# Side-chain replacements in a minibinder for an anti-sigma factor antagonist

The target is an anti-sigma factor antagonist from Clostridia.

Target sequence: MNEMFELEGTALMIHLPAEVDHPVSDEIRKESDRILSKQYIRTMFFDFEKTAFMDSSGIGLLMGRYRALGMRQGCICAVKVNSRIDKLLHLSGVHRYIEIKKIQEEENR

The site is a mostly helical surface where hydrophobic side chains lie among polar and charged ones. The design facing it is a 68-residue minibinder.

Starting binder sequence: SRERRENEELFALGLKEYKLLVISMKDNGYDMTVLDGDEAKLAASNDIKEKLAILEILFKKALEVFLA

Predicted complex (target, then binder):
């Protein structure tokens, strides 16, 4: 649980699990709300490296955090996004509001 | 074709997630009637690429309501 969240300065990194469903999204919302109540966070990074699946609760989580941080451009960044998750983020229109960094497909040099 | 099959799978997934998002928003008191016209167009469409385009519009409008 706590290893999912990493603070560095005003950046909060959230390491998402393999499936982002309703219980996971709710847990992340509650814990990030707790962190926001005690610390200034300028940017949230959602790390999708291990994530193979995300449903609409994950869409709501991302957009809810975007709203919570004041809807500033760049305040939410999805990183290490695979092609399946990227397709959902684009179909849902979330890409209009958050930054998306896809997994680099050339990991071998 | 493989492309058509992939588009149909994406549409099925996206439609399911769209409906759950809208249900959640209605449960939280949002007025989603702005979607009615495009939902009717979606129901009338027989072209998978058109259906995906309409679904994208529906998602966009839903998120705009959420952020308003």
């Amino acid at each position: 649980m706590n290893e999912m969240f990493e603070l560095e300065g005003t950046a909060l990194m959230i390491h998402l699990p393999a499936e982002v469903d309703h219980p996971v999204s709710d847990e992340i919302r509650k814990e990030s709300d707790r962190i926001l109540s005690k610390q200034y966070i300028r940017t949230m990074f959602f790390d999708f490296e291990k994530t193979a699946f995300m449903d609409s609760s994950g869409i709501g989580l991302l957009m809810g955090r975007y709203r919570a941080l004041g809807m500033r451009q760049g305040c939410i960044c999805a990183v290490k996004v695979n092609s399946r998750i990227d397709k959902l983020l684009h179909l849902s229109g979330v890409h209009r509001y958050i930054e998306i960094k896809k997994i680099q497909e050339e990991e071998n040099r | 074709s493989r492309e058509r099959r992939e588009n149909e799978e994406l549409f099925a997934l996206g439609l399911k997630e769209y409906k759950l998002l809208v249900i959640s928003m209605k449960d939280n008191g949002y007025d989603m009637t702005v979607l009615d016209g495009d939902e009717a167009k979606l129901a009338a469409s027989n072209d998978i690429k058109e259906k995906l385009a309409i679904l994208e519009i529906l998602f966009k409008k839903a998120l705009e309501v959420f952020l308003a």

Binder helix 3 lays L55, F59, K60, L63, F66 and L67 across target residues that include M63, L91, S92 and Y97. From helix 1, binder L10 meets target L91, and binder E17 meets target D55 and S56. Binder Y30, in a loop, hydrogen-bonds to target R67.

All structures and binding outcomes here are computed, not measured. Each trial is compared with the baseline, the best design so far.

## Trial 1: F to L at position 59

The F to L replacement at position 59 is predicted to leave the binder less able to bind the target. Binder F59, in helix 3, rests against target L91 and S92, whereas the variant cannot be placed reliably. Leucine is also hydrophobic, but probably fills this space less well than a ring. The baseline stays.

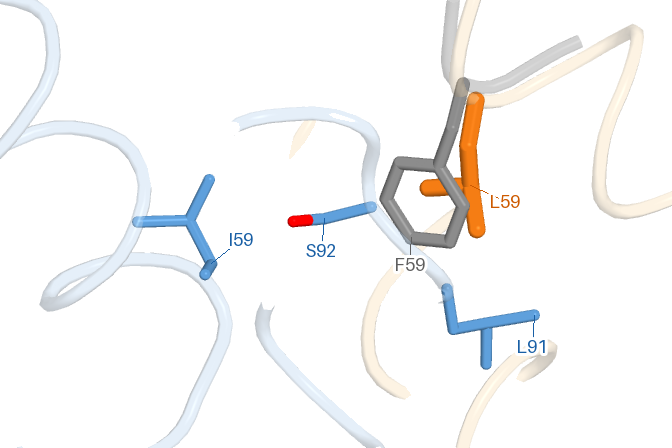
F to L at position 59, with the old side chain gray, the new one orange, and target I59, L91 and S92 blue. The close-ups each come from a single predicted structure, whose polar contacts are dashed; the discussion ignores those that don't recur across predictions.

## Trial 2: F to Y at position 66

Predicted affinity after F to Y at position 66 is about unchanged. Both rings contact target M63 and G64 from helix 3, and the backbone hydrogen bond to target R67 persists. R67 loses its packing against the ring and its bond to binder Y30. Elsewhere, binder L10 reaches target K87 and binder E56 forms a salt bridge with target R96, perhaps compensating. The baseline keeps F66.

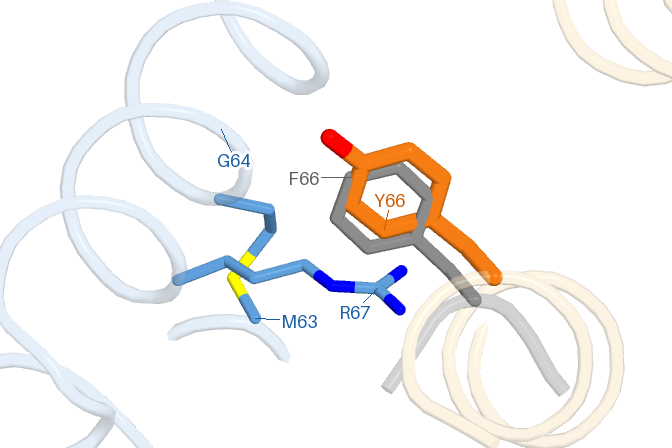
F to Y at position 66, beside target M63, G64 and R67.

## Trial 3: L to A at position 13, L to I at position 52

In the model, L to A at position 13 with L to I at position 52 makes the binder far stickier toward the target. In helix 1, L13 grazes target R84, while alanine has no steady partner. In helix 3, either residue at position 52 only brushes target L91. These contacts do not explain the gain, and neither replacement can be credited alone. Both enter the baseline.

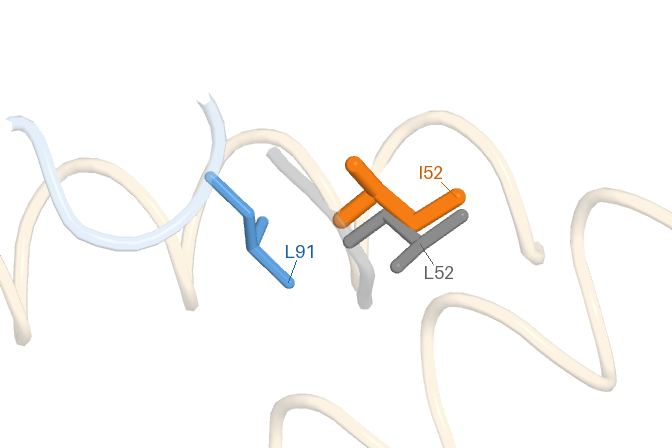
L to I at position 52, beside target L91.

## Trial 4: L to I at position 21

The variant with L to I at position 21 is expected to be far less able to bind. Binder L21, in helix 1, lightly touches target S56 and I59, and the variant has no dependable placement. Isoleucine branches closer to the backbone and may fit the helix poorly, but such light contacts leave the large loss unexplained. L21 stays.

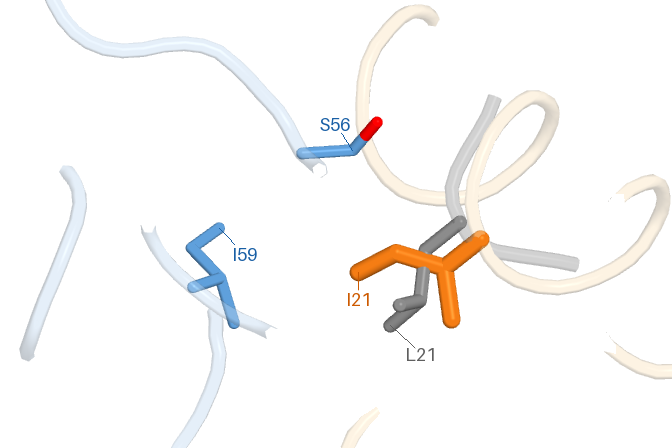
L to I at position 21, beside target S56 and I59.

## Trial 5: F to R at position 59

Computed affinity after F to R at position 59 is greatly reduced. The ring's contact with target L91 and S92 gives way to an uncertain complex. Arginine brings a charge that is probably costly to bury against leucine. F59 stays.

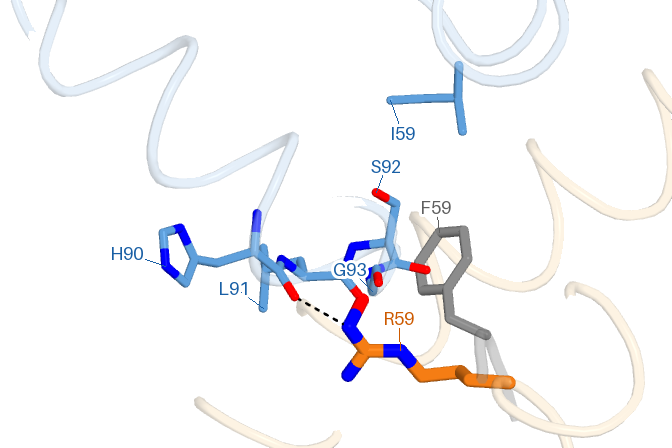
F to R at position 59, beside target I59, H90, L91, S92 and G93.

## Trial 6: F to L at position 59

On the baseline carrying A13 and I52, F to L at position 59 renders the modelled binder far less sticky. Phenylalanine sits against target L91 and S92, and leucine again yields no trustworthy arrangement. The earlier gains apparently cannot make up for losing the ring, which is retained.

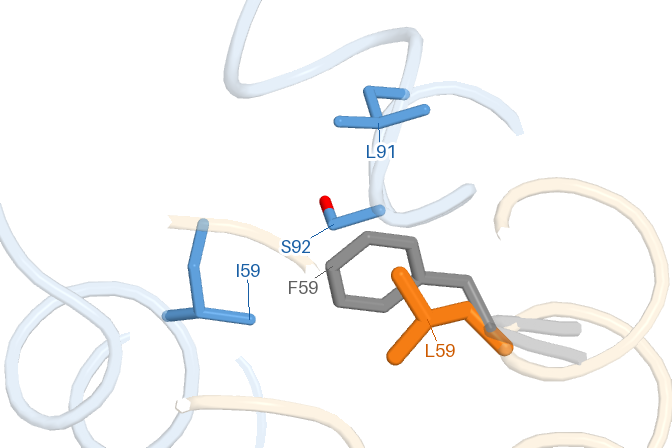
F to L at position 59, beside target I59, L91 and S92.

## Trial 7: L to Y at position 67

The L to Y replacement at position 67 is predicted to leave the binder much less able to bind. Near the end of helix 3, L67 nestles among target M63, Y66, M71 and Y97. The variant's position on the target is unresolved. A rigid ring with a polar tip may not fit this hydrophobic cluster. L67 stays.

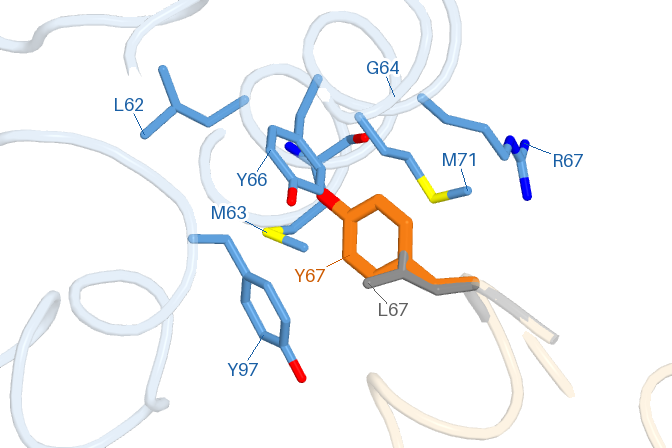
L to Y at position 67, overlaid on the baseline's pose, with target M63, Y66, M71 and Y97.

## Trial 8: G to F at position 14, F to Q at position 59

Predicted affinity after G to F at position 14 and F to Q at position 59 falls sharply. Binder G14, in helix 1, just reaches target L91, while F59 contacts both L91 and S92. No reliable complex emerges for the variant. Crowding at position 14, a polar amide at position 59, or both could be responsible. Neither replacement is kept.

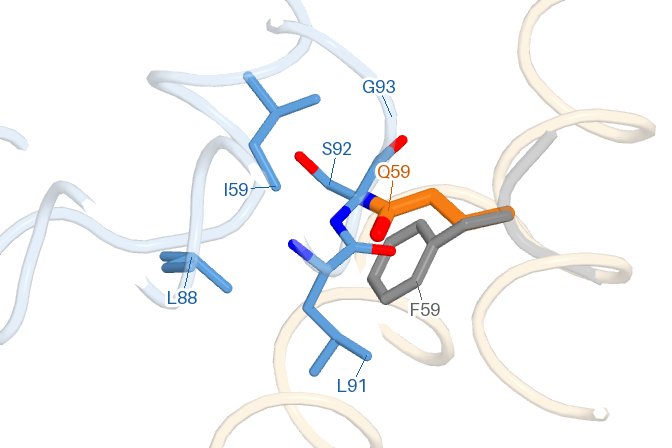
F to Q at position 59, overlaid on the baseline's pose, with target I59, L88, L91 and S92.

## Trial 9: L to A at position 67

In the model, L to A at position 67 makes the binder far less sticky, with no clear placement. Alanine is probably too short to reach across target M63, Y66, M71 and Y97 as leucine does. Together with the tyrosine result, this suggests a need for intermediate size. L67 stays.

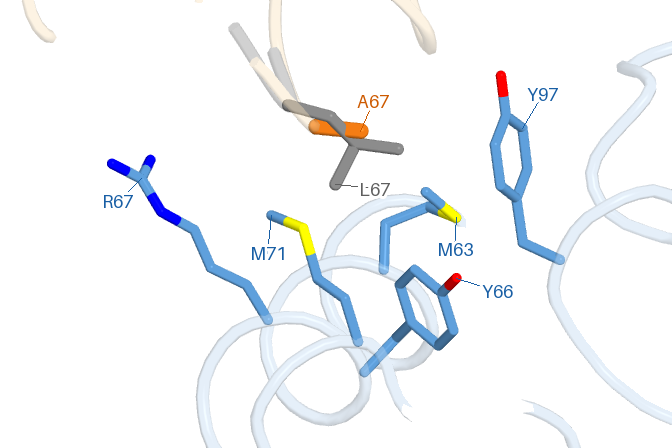
L to A at position 67, beside target M63, Y66, M71 and Y97.

## Trial 10: L to R at position 63, L to G at position 67

The variant with L to R at position 63 and L to G at position 67 is expected to bind less well. Binder L63, in helix 3, contacts target M63, G93, V94 and Y97, whereas arginine meets S92 instead. Of L67's contacts, glycine keeps only a faint one with target Y97. The binder sits differently, plausibly because two hydrophobic anchors are gone. The baseline stays.

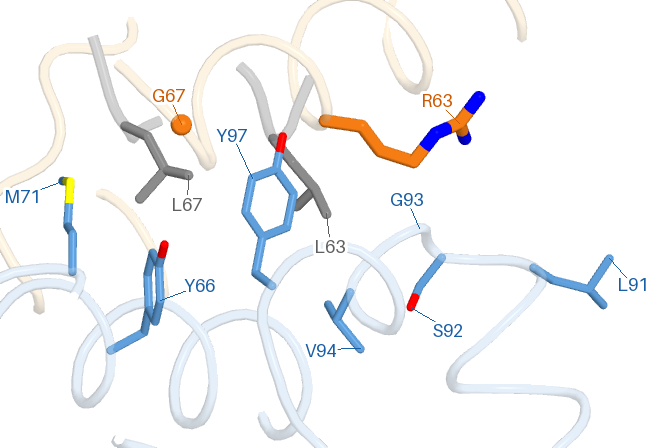
L to R at position 63 and L to G at position 67, beside target Y66, M71, S92, V94 and Y97.

## Trial 11: L to G at position 20

Computed affinity after L to G at position 20 is improved. This helix 1 position makes only glancing contact with target S56, before and after. Leucine seems dispensable here, but the contacts do not show why glycine, usually unfavorable in a helix, does better. G20 joins the baseline.

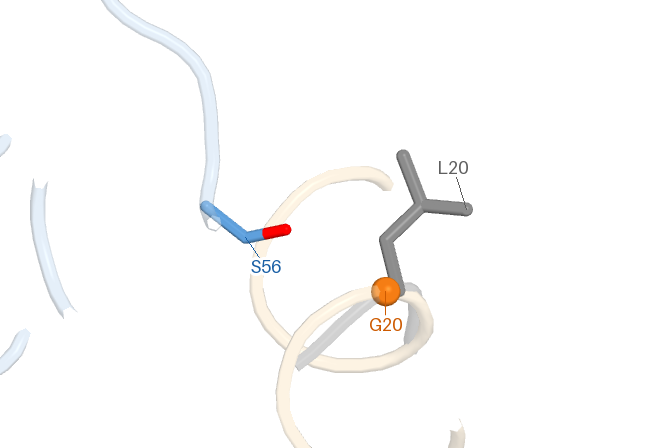
L to G at position 20, beside target S56.

## Trial 12: F to L at position 59

With G20 in place, F to L at position 59 is predicted to leave the binder less able to bind. This time leucine contacts target L91 and S92, just as phenylalanine does. Having the same partners need not mean an equal fit, and the ring probably covers them more fully. F59 stays.

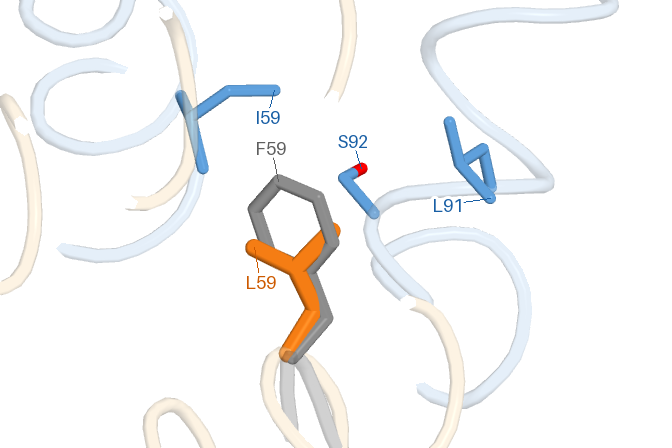
F to L at position 59, beside target I59, L91 and S92.

## Trial 13: L to R at position 21, F to M at position 59

Predicted affinity after L to R at position 21 and F to M at position 59 is much lower. Arginine lies against target S56, I59 and G60, more contact than leucine makes, but methionine keeps target S92 and loses L91. Binder E17 shifts from target D55 and L88 to S56 and I59, giving up its hydrogen bond. The two replacements' effects cannot be separated, and neither is kept.

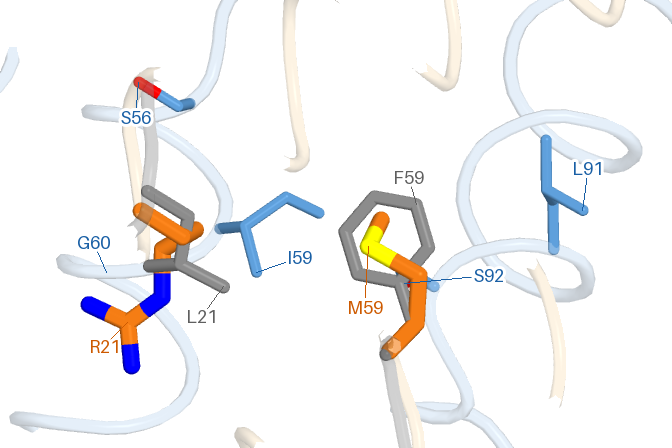
L to R at position 21 and F to M at position 59, beside target S56, I59, G60, L91 and S92.

## Trial 14: E to D at position 56

In the model, E to D at position 56 renders the binder far less sticky. Binder E56, in helix 3, leans on target L91, while the variant cannot be positioned with confidence. Aspartate keeps the charge but is one methylene shorter, so reach or helix stability may be what suffers. E56 stays.

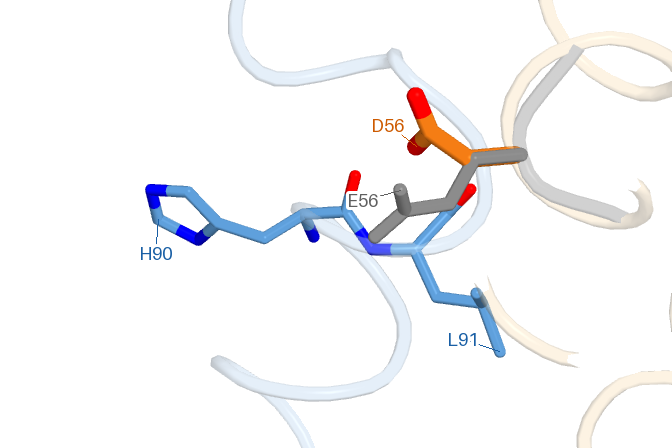
E to D at position 56, overlaid on the baseline's pose, with target H90 and L91.

## Trial 15: L to F at position 63

The variant with L to F at position 63 is expected to be less able to bind. The ring keeps target M63, V94 and Y97, loses G93, and adds I59 and S92. Binder E17 also gains packing against target S56. Despite its wider reach, phenylalanine may match this hollow less well than leucine. L63 stays.

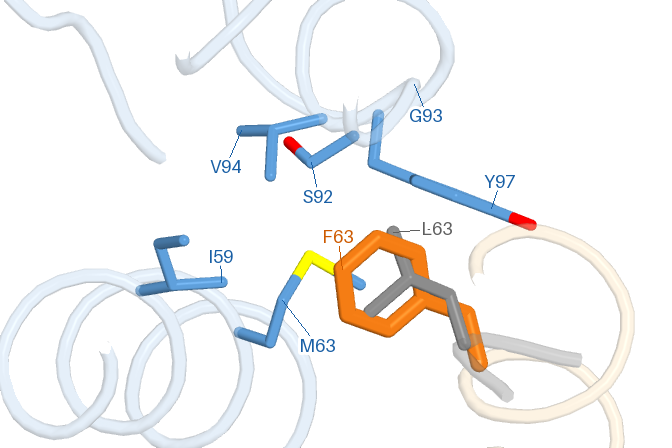
L to F at position 63, beside target I59, M63, S92, G93, V94 and Y97.

## Trial 16: L to A at position 10

Computed affinity after L to A at position 10 is reduced. Leucine presses against target L91 from helix 1, whereas alanine hardly reaches it. Lost hydrophobic contact is the likely cost. L10 stays.

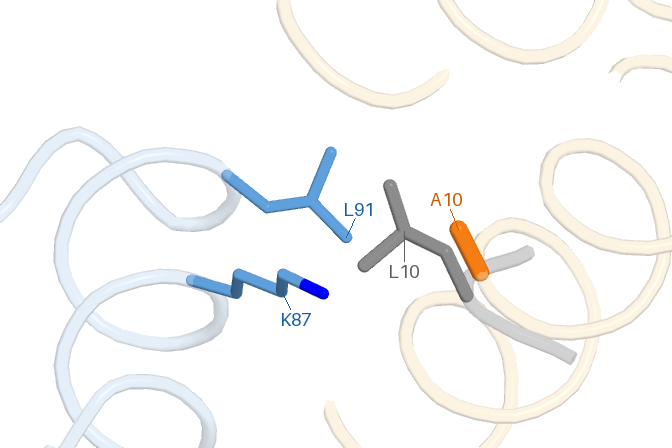
L to A at position 10, beside target K87 and L91.

## Trial 17: E to K at position 56, K to A at position 60

Together, E to K at position 56 and K to A at position 60 leave the modelled binder about as sticky as before. Lysine at 56 keeps the contact with target L91, consistent with length mattering more than charge. Alanine at 60, also in helix 3, removes a positive charge near target R96 along with most of the packing there. Neither replacement is adopted.

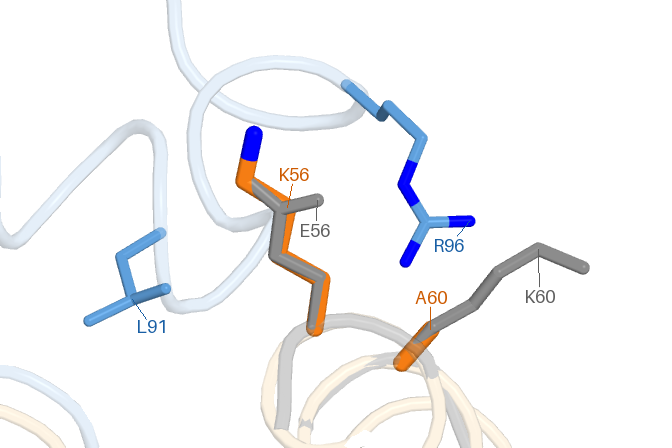
E to K at position 56 and K to A at position 60, beside target L91 and R96.

## Trial 18: K to A at position 60

Alone, K to A at position 60 is predicted to leave the binder about equally able to bind. Lysine lies against the like-charged target R96, while alanine only skims S92 and R96. Binder E17 also gains packing against target S56. Relief of repulsion may offset the lost contact. K60 stays.

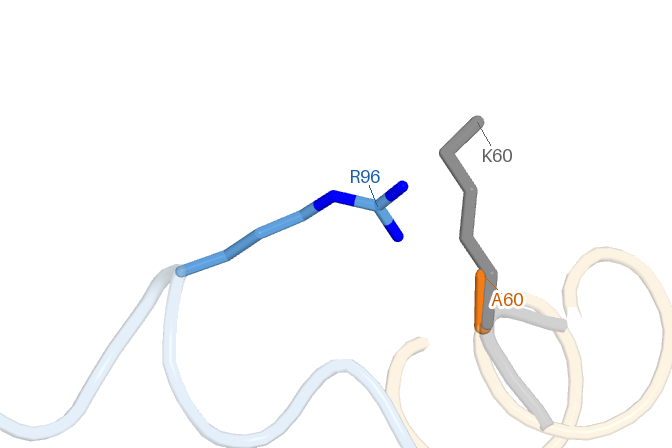
K to A at position 60, beside target R96.

## Trial 19: E to I at position 17

Predicted affinity after E to I at position 17 is improved. In helix 1, glutamate contacts target D55 and L88 and hydrogen-bonds to the backbone of target S56. Isoleucine gives up that bond but rests against all three, and binder L10 gains contact with target K87. A nonpolar side chain probably suits L88 while sparing D55 a neighboring negative charge. I17 joins the baseline.

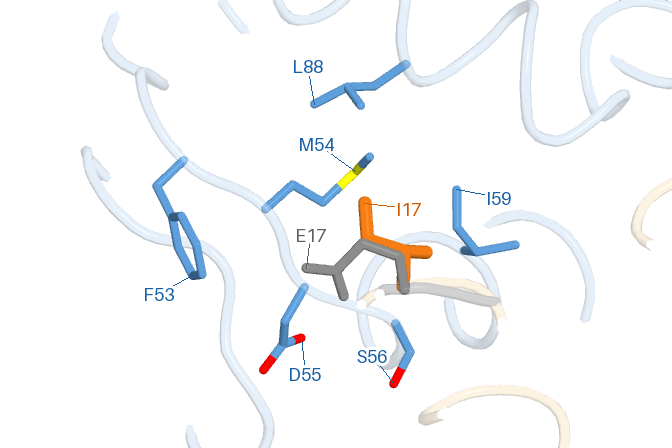
E to I at position 17, beside target D55, S56, I59 and L88.

## The final design

The best design carries L to A at position 13, E to I at position 17, L to G at position 20 and L to I at position 52. It is predicted to bind far better than the start, and its interface is modelled with confidence.

Final binder sequence: SRERRENEELFAAGLKIYKGLVISMKDNGYDMTVLDGDEAKLAASNDIKEKIAILEILFKKALEVFLA

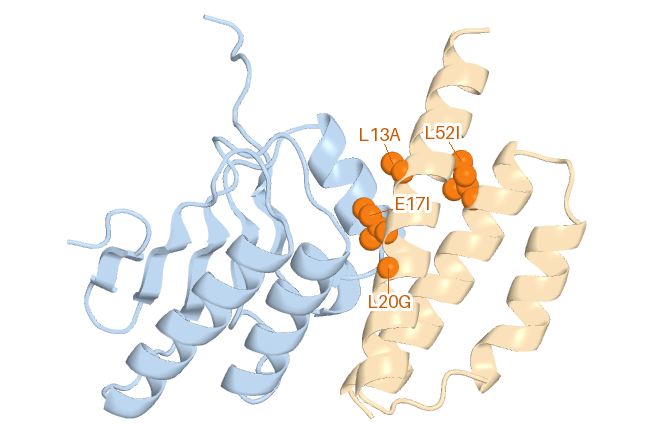
The final complex, with the target pale blue, the binder pale orange, and side chains that differ from the start as orange spheres.

## What this target wants from a binder

The predictions favor a closely fitted hydrophobic face on binder helix 3: phenylalanine at position 59 against target L91 and S92, and leucines at 63 and 67 against the patch around target M63 and Y97. Position 66 accepts phenylalanine or tyrosine, though with tyrosine the bond from binder Y30 to target R67 is lost. Binder L55 and a long side chain at 56 also cover target L91, while position 60 tolerates alanine.

On helix 1, the predictions favor leucine at 10 and 21, isoleucine over glutamate at 17, and glycine over leucine at 20. Alanine at 13 is supported only as a pair with isoleucine at 52 in helix 3.

The replacements they disfavor are leucine or arginine at 59, phenylalanine at 63, alanine or tyrosine at 67, and alanine at 10. Even conservative replacements call for care, since isoleucine at 21 and aspartate at 56 each bring a large predicted loss.